**Interviewer:** What is the target, and where does the binder sit?

**Designer:** It is a Reelin domain-containing protein from Sistotremastrum, possibly just one domain of it. The site combines a short helix with nearby loops and strands. Every structure and outcome discussed here is a model's prediction, plausible but untested by experiment.

**Interviewer:** The target sequence is: MFSKIFITFIAAVAVTAQGIESGTLTQYTTIPSSFTCGDASGDGPVIAVSPDMLEEFGCGHTVTVFFGTGASATSATATIGQLDTGITSLGNIKGPIILFTALGATGPGPISVTWEP

The starting minibinder, 92 residues long, is: QLKKVPFTSDELRIGNRWSGPDGEILFNFVEEISAEKNLSDKELHEAAVQHVKDHPEVYADYLGDPKEKELVIQILKKLVLQRKAVLAAQAQ

Structure prediction before any mutation:
Amino acid sequence: MFSKIFITFIAAVAVTAQGIESGTLTQYTTIPSSFTCGDASGDGPVIAVSPDMLEEFGCGHTVTVFFGTGASATSATATIGQLDTGITSLGNIKGPIILFTALGATGPGPISVTWEP
Amino acid sequence: QLKKVPFTSDELRIGNRWSGPDGEILFNFVEEISAEKNLSDKELHEAAVQHVKDHPEVYADYLGDPKEKELVIQILKKLVLQRKAVLAAQAQ
């Protein structure tokens, strides 16, 4: 009896364990000669993430990045493709200018974002 | 409705590198041209071609290869169209 309930609860928790990250999107300050995961590893602009995020999701992982709130909110697809060991907050990312234009940013950053890995 | 402008792998290889002061030059072009009303494809293409000519400090690495230059022009056009779509959606 108790183990049936425990197994069901574990399965439901596993389905709902996906998170939404919150942080700051900034531009790359140094243009790399090559990205950690290669120059075009997915379907969107390459973002740099923390070591923990790269280890968890891997090269080529597609994320959705959100900017703004309410009726003006926008989103764009991006690809995890660069390691940045200077990123210490899990929700902070870096990206090329083309990601900022896709999100409808009014300037080249930094901007507050959420993103779904 | 959320829309993305699809980039090819070759376009992403180039566009992923635009950042910093050079990226800001590109950002300003996209902002300026996306504000134009009733911009035809021909007018957009000519604006992108002229922008590339005017900014060799950003685009010089691509100008020696006609395929690379065309990729740059296509990226610029897609960014303008994407920006216009975002602005139109935000106005509703």

Each mutant carries binder swaps and is compared with the incumbent, the best design so far. What happens with G15A and G20D?

**Designer:** The prediction is essentially unchanged. In helix 1, alanine turns a glancing contact with target I98 into packing. Loop position 20 keeps its hydrogen bond to target Q27, which uses the binder's backbone and so may not need a particular side chain. The start remains the incumbent.

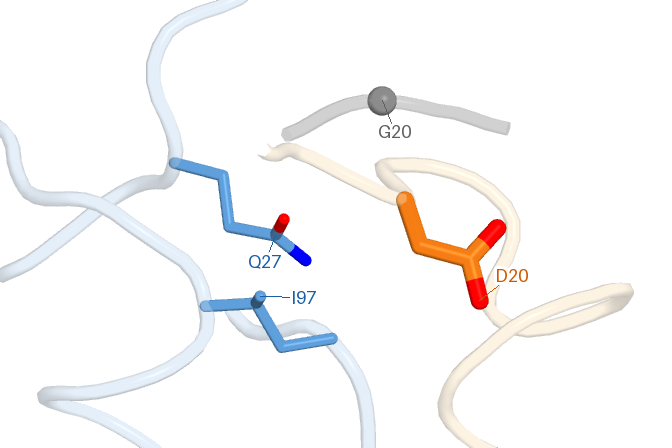
G20D near target Q27 and I97, with the old side chain gray, the new one orange and target residues blue. Dashes in these pictures mark polar contacts in a single prediction; the text goes by what most predictions agree on, which may be fewer bonds.

**Interviewer:** And W18N with E24S?

**Designer:** That mutant comes out behind in the prediction. Binder W18, in a loop, shares a backbone hydrogen bond with target I97; asparagine loses it and only grazes target T29 to I31. In helix 2, the shorter serine largely gives up target P108. Either swap could be responsible.

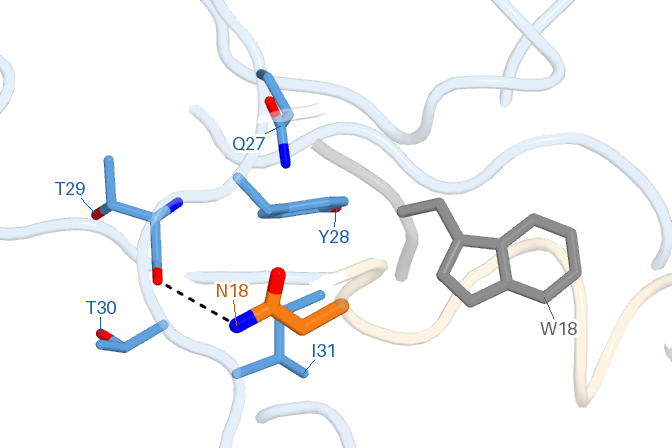
W18N near target Q27 through I31, with the old binder laid onto the new pose.

**Interviewer:** What about L12A and F27D?

**Designer:** They are predicted to destabilize the complex severely. In helix 1, L12 lies against target D43, G44 and P45, while alanine reaches only G44. In helix 2, F27 covers target I97, T101, T106 and G107; aspartate keeps just I97 and T106. Hydrogen bonds from binder residues 18 to 20 also disappear. Lost nonpolar surface and a charge beside isoleucine are both plausible costs.

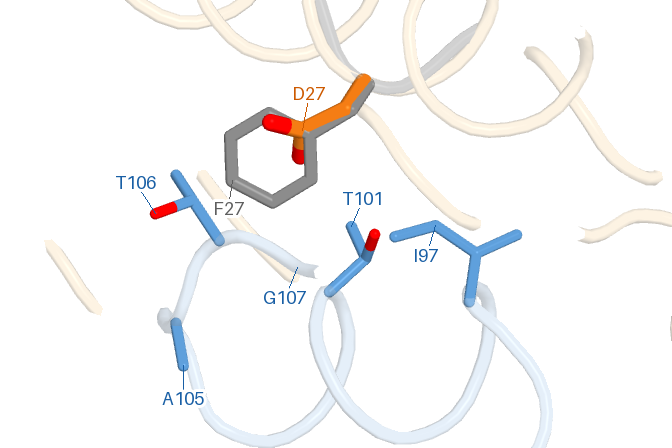
F27D near target I97, T101 and T106, with the old binder laid onto the new pose.

**Interviewer:** How do N16E and R17V fare?

**Designer:** The modelled interaction gets much weaker. In the incumbent's helix 1, N16 rests against target F35, P45 and V46 and hydrogen-bonds to the V46 backbone, while R17 touches target I31 and bonds to the P32 backbone. The mutant cannot be placed reliably, so its contacts are unknown. Neither new side chain normally donates a hydrogen bond, which may matter.

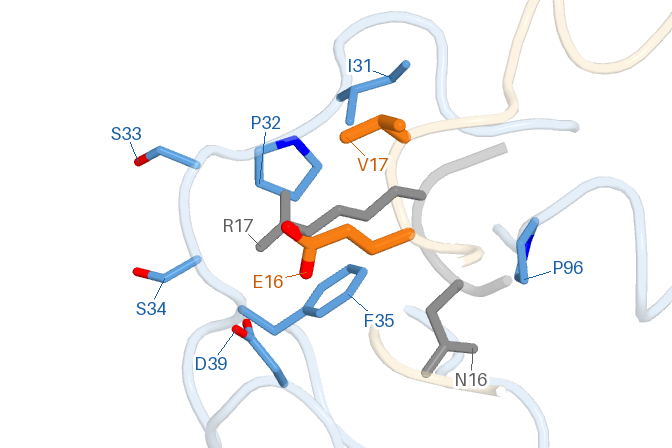
N16E and R17V near target I31, P32 and F35, with the mutant laid onto the earlier pose.

**Interviewer:** What does Q82R do?

**Designer:** It is about level by the score. This helix 5 glutamine only brushes target T101 and A102, and arginine likewise just skims A102, so the added charge seems to find no use.

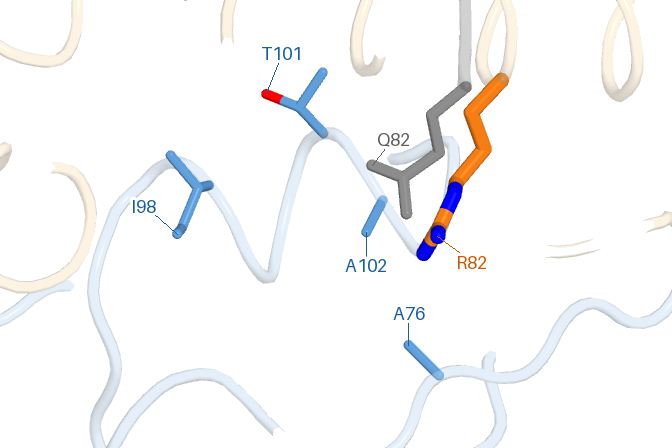
Q82R beside target T101 and A102.

**Interviewer:** And Q82N?

**Designer:** It is predicted to improve binding, and becomes the incumbent. Asparagine has no consistent target contact, so the local picture does not explain the gain. Elsewhere, binder K4 gains hydrogen bonds to the backbones of target S75 and A102, and binder V86 meets target T74, though binder R83 loses its bond to target G104. Perhaps the shorter side chain lets its neighbours settle differently.

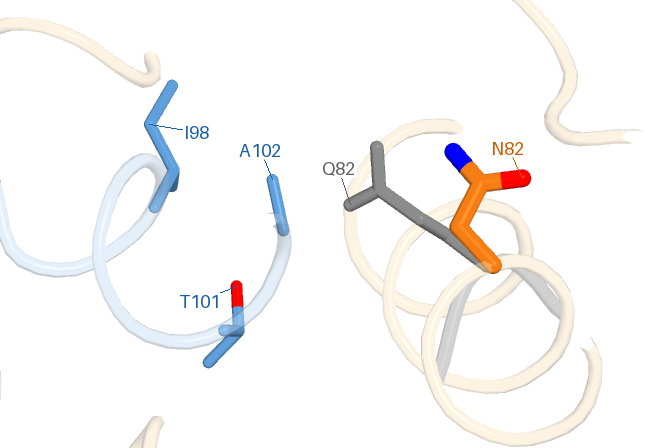
Q82N with target I98, T101 and A102.

**Interviewer:** What comes of N16F with G23M?

**Designer:** The mutant is far inferior by the score. Phenylalanine touches target P32 and F35 but cannot make asparagine's bond to the target V46 backbone. In helix 2, glycine hardly reaches target I97, whereas methionine contacts it along with target Q27, F100 and P108. Binder W18 also loses its backbone bond. The added bulk may displace useful polar contacts, though the swaps cannot be separated.

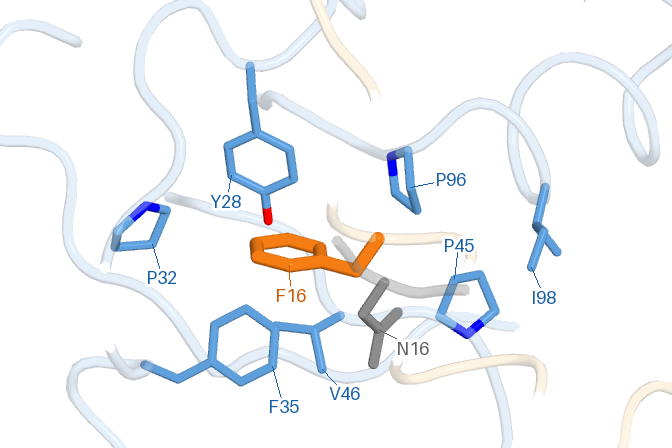
N16F among target P32, F35, P45 and V46.

**Interviewer:** How about V86A?

**Designer:** The modelled interaction holds steady, and the incumbent stays. Valine in helix 5 leans on target T74, while alanine only skirts it and target T101 to G104. New contacts elsewhere, including a bond from binder Q90 to the target G104 backbone, may compensate.

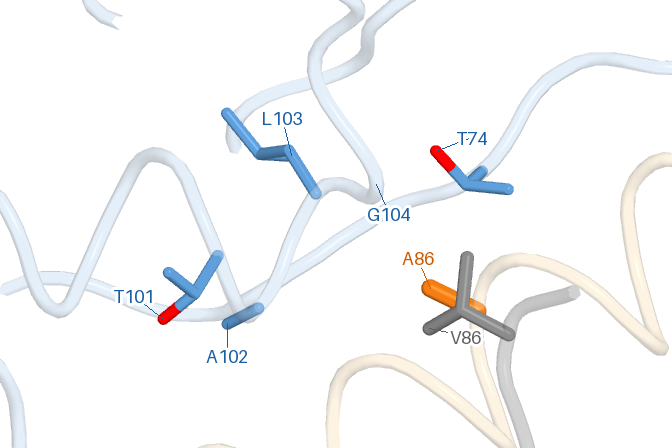
V86A near target T74 and T101 through G104.

**Interviewer:** What happens with F27S?

**Designer:** It is predicted to impair binding greatly. The ring spans target I97 and T101 in the helix and T106 and G107 in the following loop; serine retains only I97. A small polar group probably leaves too much of that surface uncovered.

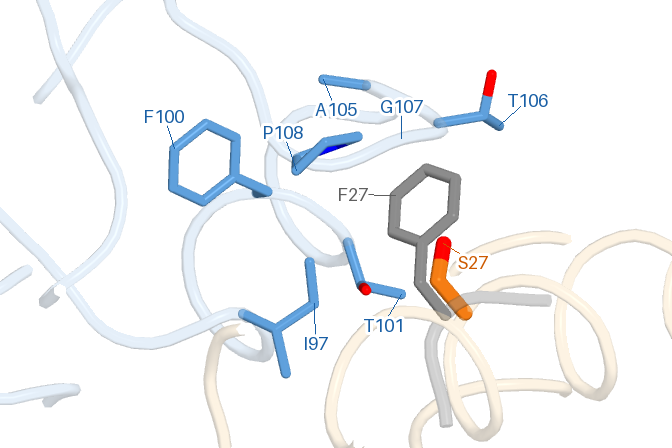
F27S facing target I97, T101, T106 and G107.

**Interviewer:** And F27L?

**Designer:** It comes out behind in the prediction, though less so than serine. Leucine keeps target I97 and G107 and adds P108, but lets go of T101 and T106. Being hydrophobic is apparently not enough without the ring's broad, flat shape.

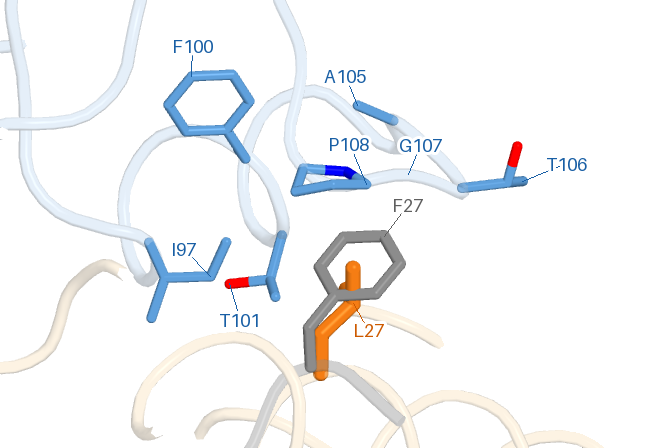
F27L beside target I97, T101, G107 and P108.

**Interviewer:** What does R17W do?

**Designer:** The swap is predicted to destabilize the complex strongly. Tryptophan spreads along the target loop from I31 to F35, touching more than arginine does, yet loses the hydrogen bond to the target P32 backbone. This loop seems to suit a flexible, charged donor better than a rigid aromatic.

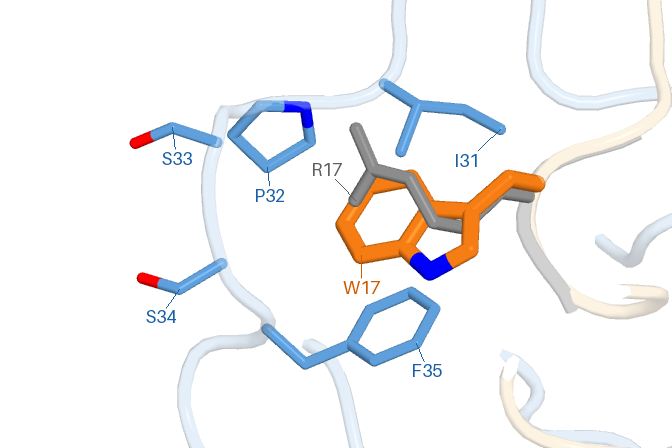
R17W along target I31 through F35.

**Interviewer:** How does L12P with V86K fare?

**Designer:** It falls far behind in the prediction. The incumbent's L12 contacts target D43 to P45, and its V86 contacts target T74, but the mutant has no trustworthy placement to compare. Proline lacks a backbone amide hydrogen and could disrupt helix 1, although lysine may contribute too.

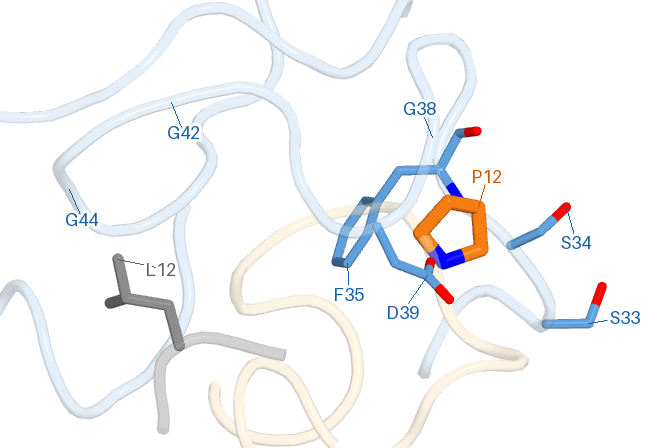
L12P near target F35, G42 and G44, with the mutant laid onto the earlier pose.

**Interviewer:** What about F27Q?

**Designer:** By the score, it is inferior. Glutamine keeps target I97 and G107 and adds a hydrogen bond to the G107 backbone, but loses T101 and T106. That bond apparently does not repay the loss of the ring.

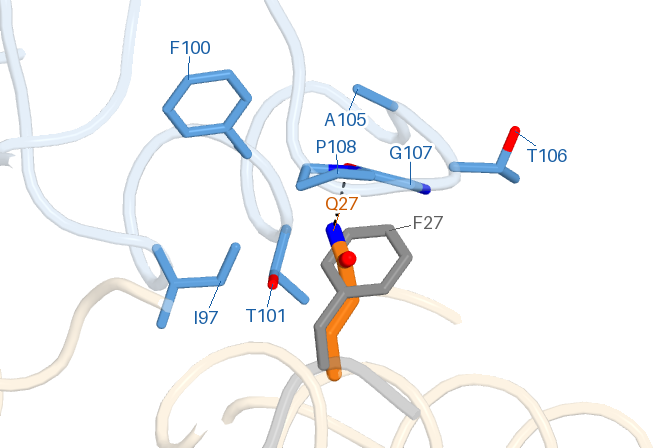
F27Q near target I97, T101, T106 and G107.

**Interviewer:** And E24K?

**Designer:** Predicted binding hardly moves, so glutamate stays. It lies against target P108, which lysine scarcely reaches. Tolerance of a charge reversal suggests that charge matters little here.

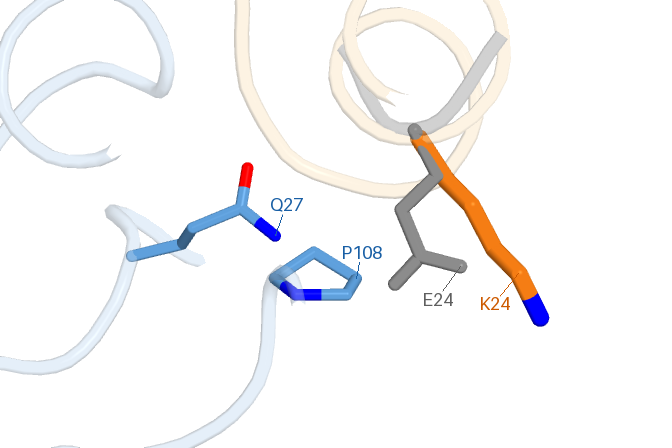
E24K with target Q27 and P108.

**Interviewer:** What comes of L79M?

**Designer:** The modelled interaction gets stronger, making this the incumbent. Leucine in helix 5 contacts target I98; methionine keeps that and extends to T101. Its longer, unbranched chain probably follows the target helix more closely. Binder F27 also picks up target A105.

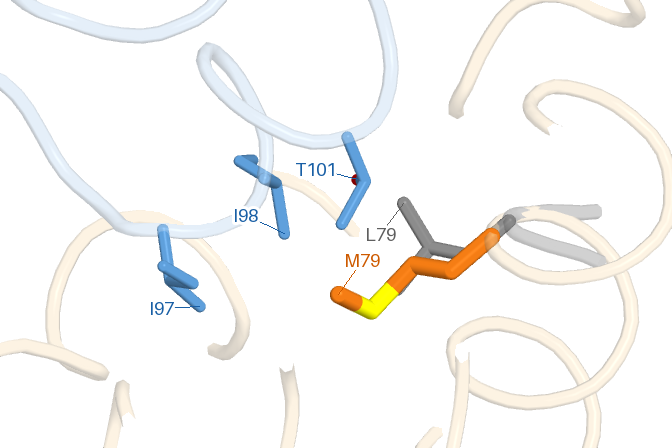
L79M against target I97, I98 and T101.

**Interviewer:** How about L26I with V86A?

**Designer:** The pair is predicted to stabilize the complex, and both swaps are carried forward. In helix 2, isoleucine contacts target I97 as leucine does. Alanine keeps target T74 and trades G104 for L103, while binder M79 gains target I97 and binder R83 gains target T101. This suggests a subtly better fit. V86A alone is neutral on an earlier incumbent, but L26I never appears alone, so the credit stays with the pair.

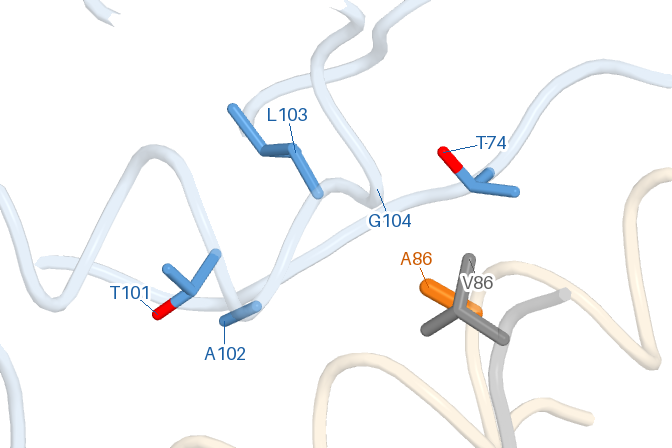
V86A beside target T74, L103 and G104.

**Interviewer:** What does E24Q do?

**Designer:** It roughly ties in the prediction and is not kept. Glutamine rests on target P108 just as glutamate does, again suggesting that the negative charge is dispensable.

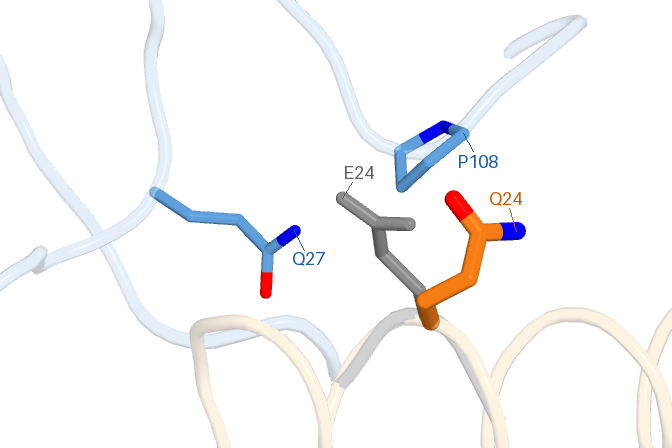
E24Q near target Q27 and P108.

**Interviewer:** And Q90F?

**Designer:** It is comparable by the score, so the incumbent stands. Glutamine in helix 5 touches target T74 and hydrogen-bonds to the target G104 backbone. Phenylalanine gives up that bond and lies against target F67, T74 and G104, seemingly an even trade.

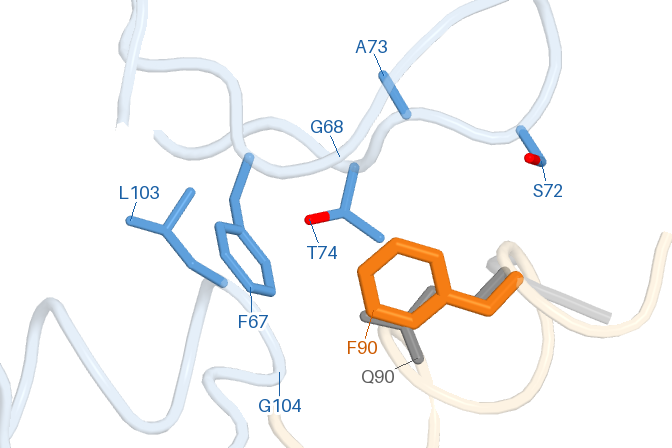
Q90F among target F67, T74 and G104.

**Interviewer:** Which design is best overall?

**Designer:** The one carrying L26I, L79M, Q82N and V86A. It comes out far ahead of the start in the prediction, with a confidently modelled interface. Its sequence is: QLKKVPFTSDELRIGNRWSGPDGEIIFNFVEEISAEKNLSDKELHEAAVQHVKDHPEVYADYLGDPKEKELVIQILKKMVLNRKAALAAQAQ

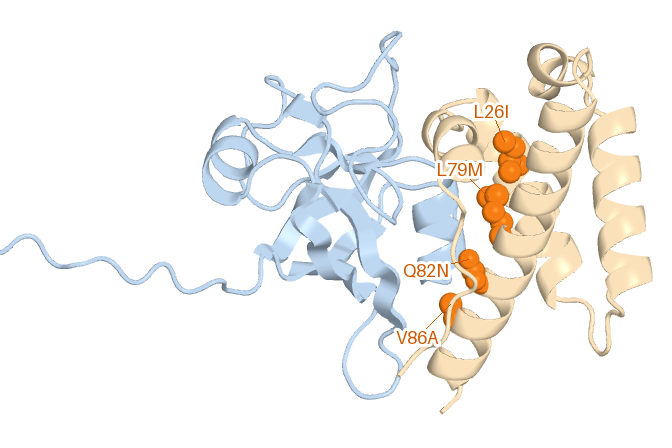
The final complex, with the target pale blue, the binder pale orange and side chains that differ from the start as orange spheres.

**Interviewer:** So what does this target want from a binder?

**Designer:** The predictions favor well-fitted nonpolar cover over target I97, I98 and T101. On the binder, that means phenylalanine at 27, ahead of leucine, glutamine and especially serine, and flexible methionine at 79. Isoleucine at 26 with alanine at 86 is favored as a pair.

Around that patch, they favor hydrogen bonds to the target's backbone: binder N16 to target V46, binder R17 to target P32, and the binder W18 backbone to target I97. Positions 16 and 17 therefore appear to need polar donors. Leucine is the safest choice at binder position 12, though it is only ever replaced alongside another swap. At 82, short asparagine is preferred to glutamine or arginine, while 24 tolerates lysine or glutamine and 90 tolerates phenylalanine.

The predictions argue against shrinking binder F27 or putting tryptophan at 17. Less certainly, since these come in paired swaps, they disfavor proline in helix 1, acidic residues at 16 or 27, and added bulk at 16 and 23. Touching more of the target is not expected to help reliably when it costs a hydrogen bond to the backbone.